Minibinder variants against a bacterial BolA family transcriptional regulator

The target is a bacterial BolA family transcriptional regulator: MGKTSDRMAVKLTEALSPVRLEIQDDSDKHKGHSGAREGGESHFSVTVVSHAFEGLSRVARQRLVNAALREELIEQIHALSMTTLTPAEAEKA

The starting minibinder is: SPEDFKPLLTKEELEEIAKKFNVEIKQGPFKEEGWVQIRIYFPEGGALNGPFFKNDMSPEDVIELIEDFIKLIKQ

Predicted complex (target, then binder):
């Protein structure tokens, strides 16, 4: 069960009002001794589809996501990969 | 080959950020192909992994994101 994932979902929803939000715990891709437990919530991939990204560069979009997740990035997240799309971009994909 | 890793920033670029923010910065490969990991060490202790970058980003964008990340964490 993903308490960190649940907090990420709340914070991203509050900050970005996404039309689609996917959060994947990738911790088992990093099995071994480097800080991740099997089933641990330390490595994530997120996909955020939001109108809030319209007119923003990739850098500006990532800044918004990082700002929304500041506490989780300090406390729990060791790795965060992100895909940040407008709804129009997501339809094209 | 040991040079398969393609750094996004030069050593000089990393050193400029490190001096500006009083941190240590290392750049290395991430386990997923095509991704680069940045690791930031703070003088008060602790280290953070991040941010992660696809190898298709420009150095200028990477620098901006790293600086923004450090500012965010330090506030």
């Amino acid at each position: 069960m993903g308490k960190t994932s649940d907090r990420m979902a709340v914070k991203l929803t509050e900050a970005l009002s996404p039309v689609r939000l996917e959060i994947q715990d990738d911790s088992d891709k990093h099995k071994g001794h480097s800080g991740a437990r099997e089933g641990g919530e330390s490595h994530f991939s997120v996909t955020v589809v939001s109108h809030a990204f319209e007119g923003l560069s990739r850098v500006a979009r990532q800044r918004l996501v990082n700002a929304a997740l500041r506490e989780e990035l300090i406390e729990q997240i060791h790795a965060l990969s992100m895909t940040t799309l407008t709804p129009a971009e997501a339809e094209k994909a | 080959s040991p040079e398969d890793f393609k750094p996004l920033l030069t050593k000089e670029e990393l050193e400029e950020i490190a001096k500006k923010f009083n941190v240590e910065i290392k750049q290395g490969p991430f386990k997923e192909e095509g991704w680069v990991q940045i690791r930031i060490y703070f003088p008060e202790g602790g280290a953070l992994n991040g941010p992660f970058f696809k190898n298709d980003m420009s150095p200028e964008d990477v620098i901006e994101l790293i600086e923004d990340f450090i500012k965010l964490i330090k506030q």

All structures and binding effects described here are computed predictions, not measurements.

The first variant changes the binder with K31P and F52L. K31, in a loop, rests against target H30, and F52, in strand 4, lies against target H78 and A79. Predicted affinity is higher than for the start, and both changes are kept. P31 retains the H30 contact, while L52 meets target A79, L80 and S81 and forms a backbone hydrogen bond with L80. Binder Q37 also gains a hydrogen bond to the backbone of target H78. The smaller leucine may let the strands approach more closely, though its effect is not separated from the proline's.

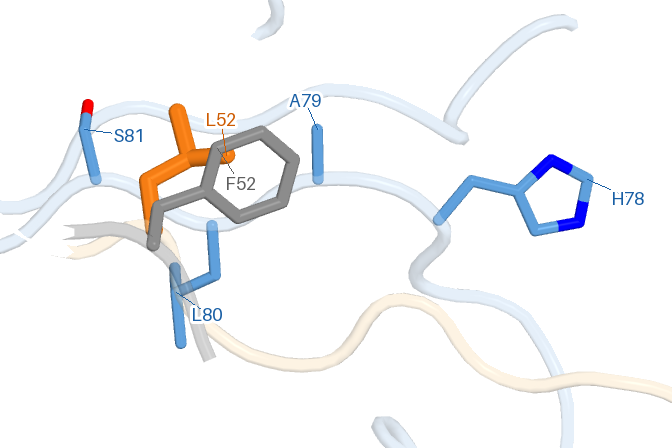
F52L beside target H78, A79, L80 and S81, with the old side chain gray, the new one orange and target residues blue. Here and below, any dashes link polar atoms that lie close in one sampled model; a bond that most other predictions lack is treated as absent in the text.

Next come M57R and L65G. The binder's loop residue M57 touches target R58, and L65, in helix 2, touches target V59 and Q62. Against the best design so far, predicted affinity is far lower, and neither change is kept. No reliable bound arrangement emerges. Repulsion between the new arginine and target R58 is a plausible cause.

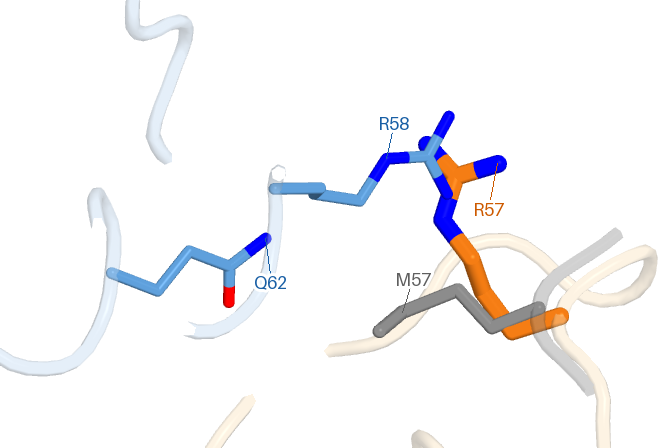
M57R overlaid on the earlier design's pose, with target R58 and Q62.

R39E, in binder strand 2, is paired with N55F, in a loop. Neither original residue touches the target consistently. The variant has lower predicted affinity and is set aside. The new residues also lack steady contacts, but binder F30 loses its packing against target H43 and A79, and binder Q37 loses its bond to target H78. The effect appears indirect, and the contacts do not show which change is responsible.

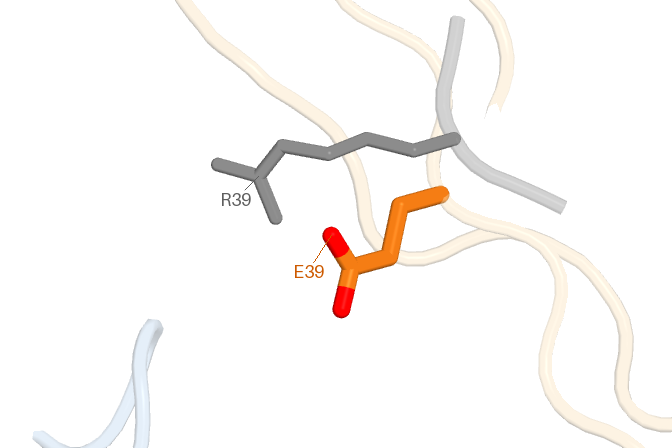
R39E, with no target residue near enough to be drawn.

L48Y and E64K alter binder strand 3 and helix 2. L48 leans on target I74, while E64 touches target V59 and forms a salt bridge with target R63. Predicted affinity comes out much lower, so the pair is dropped. The binder cannot be placed with confidence. Lysine probably turns attraction to R63 into repulsion, and the bulkier tyrosine may add a cost of its own.

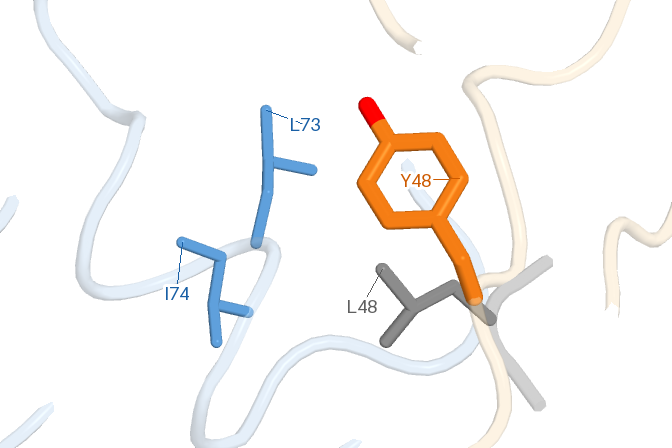
L48Y laid onto the earlier pose, with target L73 and I74.

D68Y is a single change in binder helix 2, where D68 also forms a salt bridge with target R63. It gives far lower predicted affinity and is not kept. The modelled complex is too uncertain for its contacts to be read. Tyrosine removes the negative charge and adds a large ring, which suggests that a small acidic side chain suits this spot beside the arginine.

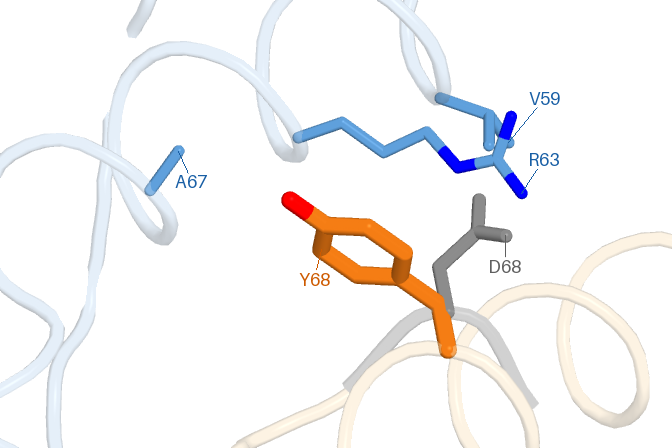
D68Y with target V59, R63 and A67.

Another variant combines E32M and I73M. The binder's loop residue E32 sits near the like charge of target D26. Binder I73, in helix 2, touches target I74 and hydrogen-bonds through its backbone to target R70. Predicted affinity is lower, and both changes are discarded. M32 only grazes target D26, H30 and S81, while M73 keeps the backbone bond and packs against target R70, L73 and I74. Less repulsion and broader packing look favorable, so the contacts do not explain the result.

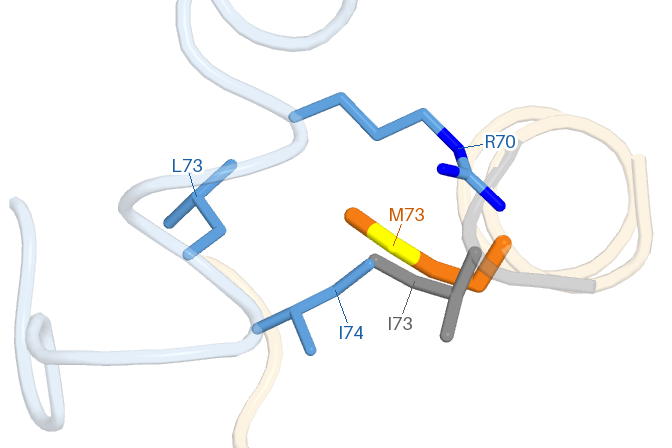
I73M with target R70, L73 and I74.

L52I comes with D56R. Binder L52 lies along target A79, L80 and S81, bonded to the L80 backbone, and the loop residue D56 forms a salt bridge with target R58. With these changes predicted affinity is much lower, and the best design so far stands. No dependable pose is found. The new arginine likely repels R58, and isoleucine, which branches closer to the backbone than leucine, may fit the target strand less well.

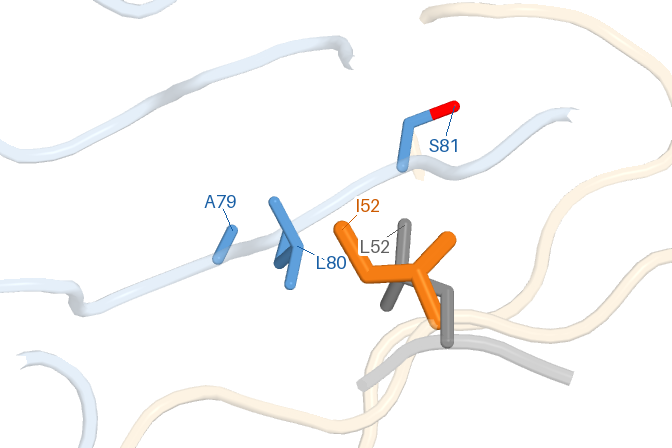
L52I with target A79, L80 and S81.

D61E and E64R both lie in binder helix 2. The original residues each touch target V59, and E64 pairs with target R63. Predicted affinity is far lower, and neither is carried forward. The binding geometry is unresolved. As with E64K, a positive side chain facing R63 is the likely problem, although the longer acid at binder position 61 could contribute.

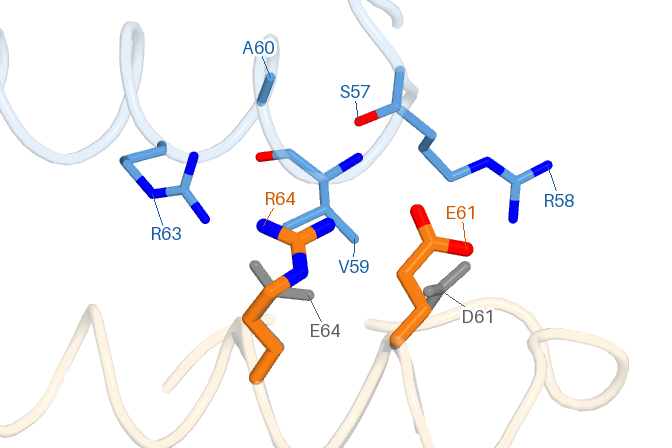
E64R and D61E overlaid on the earlier pose, with target S57, R58, V59, A60 and R63.

P51S and K54Y replace binder residues that make only light contact. P51, in a loop, brushes target N66, L80 and M82, and K54, in strand 4, just reaches target R58. The outcome is lower predicted affinity, and the pair is left behind. Y54 packs against R58, S51 only skims L80, and binder F30 loses contact with target A79. Losing the rigid proline may loosen the loop by more than the tyrosine contact can repay.

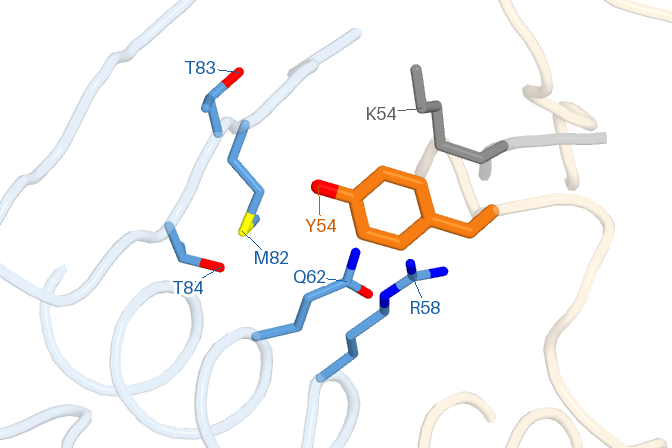
K54Y with target R58, Q62, M82, T83 and T84.

K54D is then tried with D61Y. Binder K54 is in slight contact with target R58, and binder D61 rests on target V59. This variant is rejected, with much lower predicted affinity. It yields no trustworthy complex. An aspartate near R58 might seem attractive, but any such gain could be outweighed by tyrosine crowding V59 or by a disturbance of strand 4.

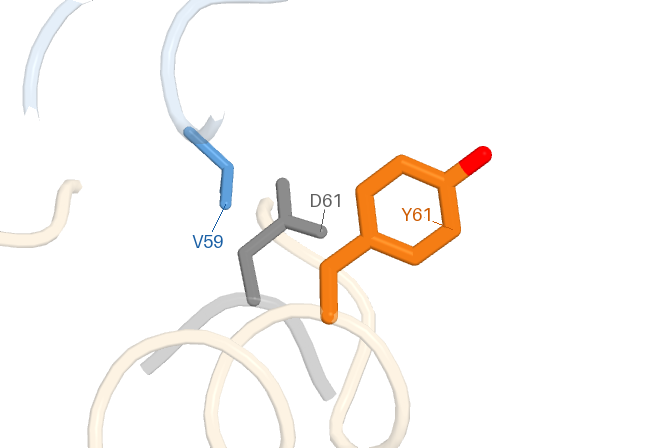
D61Y with target V59.

L65G now appears alone, removing the helix 2 side chain that touches target V59 and Q62. Predicted affinity is higher, and this becomes the best design so far. G65 scarcely reaches V59. Binder L52 loses its backbone bond with target L80, and binder D61 and F69 stop packing against target V59 and L73, respectively. These losses do not explain the gain, and glycine usually destabilizes a helix. The result does suggest that the earlier M57R and L65G variant suffers from the arginine or from the combination.

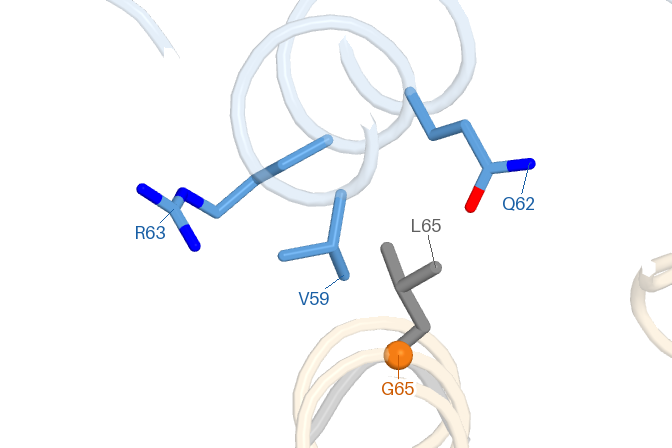
L65G with target V59, Q62 and R63.

L72R changes a residue near the end of binder helix 2. L72 nestles against target N66, A67 and R70, and its backbone hydrogen-bonds to R70. This single change leaves predicted affinity far lower, so leucine stays. The binder has no well-defined placement. Arginine probably spoils the compact nonpolar packing and brings a positive charge to a target helix that already carries R63 and R70.

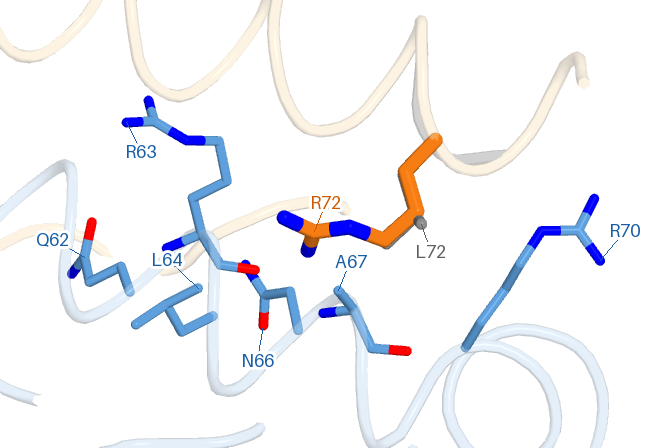
L72R laid onto the earlier pose, with target Q62, R63, L64, N66, A67 and R70.

D68K and I73M are made together in the same helix. Binder D68 packs against target R63 and forms a salt bridge with it, while binder I73 contacts target I74 and, through its backbone, R70. Much lower predicted affinity rules the variant out. Its contacts cannot be assigned reliably. Charge reversal beside R63 is the likeliest cause, in line with D68Y, though the methionine may share the blame.

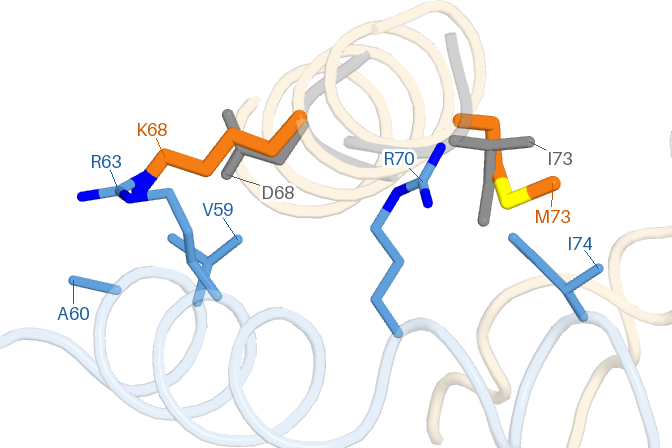
I73M and D68K overlaid on the earlier pose, with target V59, A60, R63, R70 and I74.

D61E is paired with L72K. Binder D61 now only brushes target V59, whereas binder L72 retains its packing with target N66, A67 and R70 and its backbone bond. Predicted affinity is again far lower, and both are dropped. No convincing bound structure results. Together with L72R, this suggests that position 72 tolerates a long, positive side chain poorly. D61E is not isolated, so its role stays open.

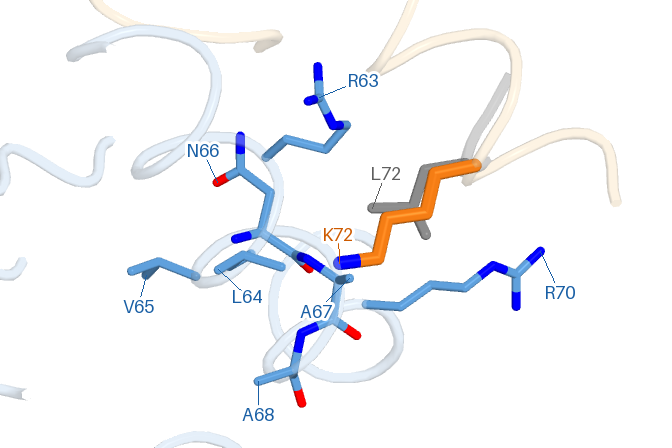
L72K laid onto the earlier pose, with target R63, L64, V65, N66, A67, A68 and R70.

K54R and E64V follow. Binder K54 lightly touches target R58, and binder E64 meets both target V59 and R63. The pair has much lower predicted affinity and is not retained. The pose is uncertain. Valine could offer nonpolar contact to V59 but cannot form the salt bridge with R63, so the lost acid is a likely reason. An arginine near R58 may also hurt.

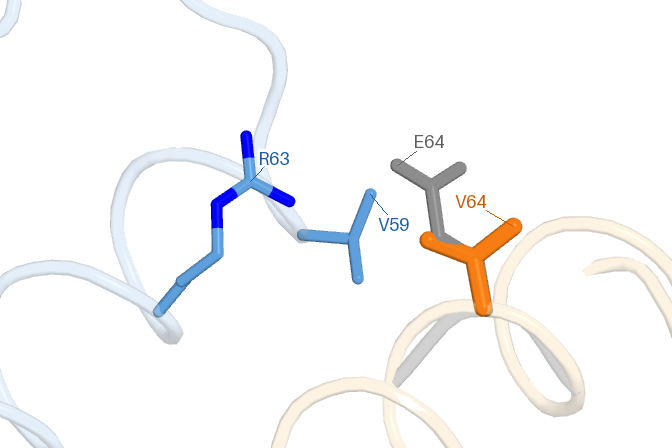
E64V overlaid on the earlier pose, with target V59 and R63.

P31E and A47L alter a binder loop and strand 3. P31 lies against target H30 and H33, and A47 has no consistent target contact. Predicted affinity is higher, and both changes are carried forward. E31 keeps the packing with H30 and adds a hydrogen bond to it, while L47 makes no steady contact. Binder D61 regains its packing with target V59, and binder L48 loses contact with target I74. The new hydrogen bond may account for the gain, but neither change is tested alone.

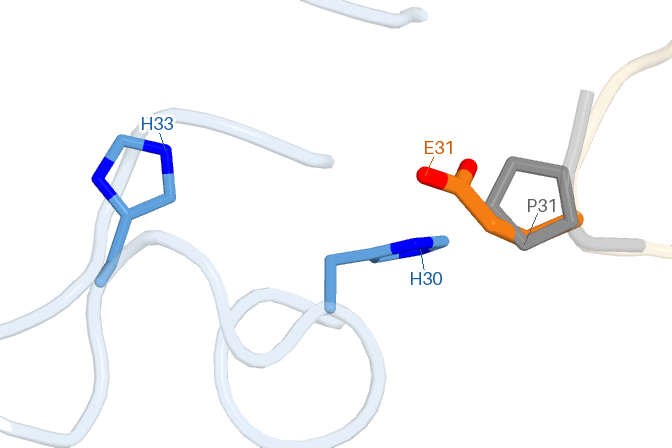
P31E with target H30 and H33.

D56G and Q75E affect binder loop residues that face arginines. D56 forms the salt bridge with target R58, and the backbone of Q75 hydrogen-bonds to target R70. Predicted affinity is far lower than for the best design so far, which remains in place. G56 has no lasting contact, E75 hardly reaches R70, and binder Q37 loses its bond to target H78. The missing salt bridge and hydrogen bonds probably matter, and an extra acid at the binder's end does not appear to compensate.

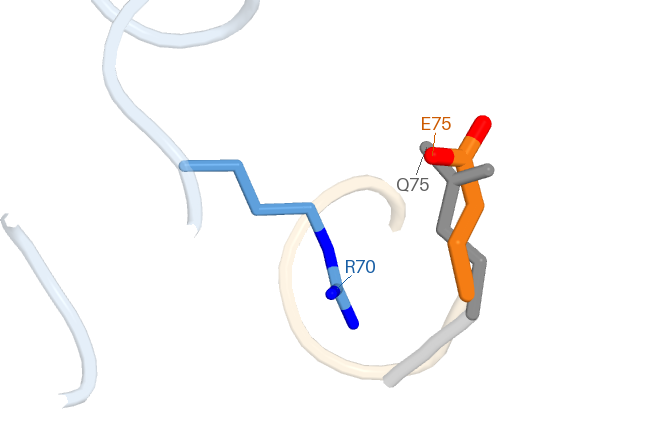
Q75E with target R70.

G45K is combined with I73L. The binder's loop residue G45 makes no regular target contact, while I73 touches target I74 and bonds through its backbone to target R70. The variant has higher predicted affinity, and both changes are kept. K45 sits near the like charge of target R70, and the new leucine only grazes target R70, L73 and I74. Elsewhere, binder N49 gains hydrogen bonds to the backbones of target L73 and I77, and binder G50 pairs its backbone with that of target H78. The hydrogen bonds from binder Q37 to target H78 and from the binder L52 backbone to target Q62 are lost. The benefit may come from resettling the segment around N49 and G50, and cannot be assigned to either change.

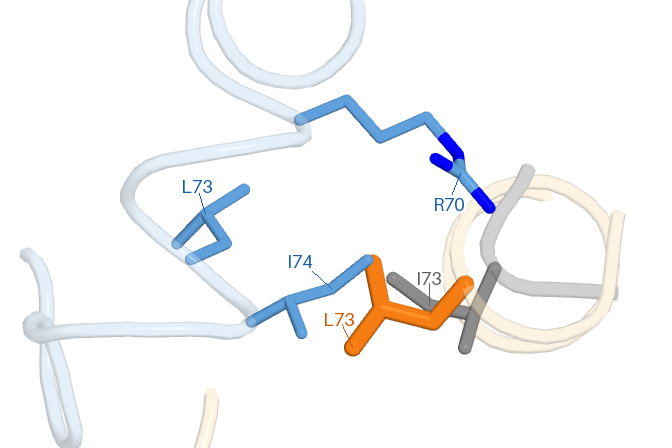
I73L with target R70, L73 and I74.

This variant is the best overall, with far higher predicted affinity than the start and a confidently modelled interface. It differs from the start by K31E, G45K, A47L, F52L, L65G and I73L.

Its sequence is: SPEDFKPLLTKEELEEIAKKFNVEIKQGPFEEEGWVQIRIYFPEKGLLNGPLFKNDMSPEDVIEGIEDFIKLLKQ

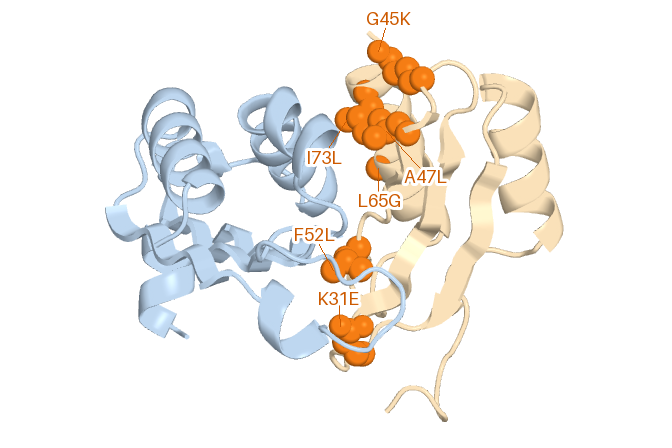
The whole final complex, with the target pale blue, the binder pale orange and side chains that differ from the start as orange spheres.

For this target, the predictions favor a binder that meets the arginines R58 and R63 with acidic side chains. Binder D56 pairs with the first, and binder E64 and D68 with the second. Every variant that removes one of these acids has far lower predicted affinity, although only position 68 is changed alone. The predictions also favor leucine at binder position 72, against target N66, A67 and R70. In the final model, binder M57 adds nonpolar packing against target R58, and binder F69 against target N66 and L73.

Around the target's strand, the favored design combines hydrophobic side chains with hydrogen bonds. Binder L52 covers target A79, L80 and S81, with binder F30 on target H43 and A79, binder W35 on target S81 and M82, and binder L47 on nearby target I74. Binder N49 and G50 bond to the target backbone, binder R39 to target H78, and binder E31 to target H30. Support for these comes from paired changes or modelled contacts alone, so it is less direct.

The predictions argue against positive charge at binder positions 56, 57, 64, 68 and 72, and against neutral replacements for the salt-bridging acids. They do not reward extra contact everywhere: glycine is preferred to leucine at binder position 65, and the variants with broader packing at 54 or 73 have lower predicted affinity.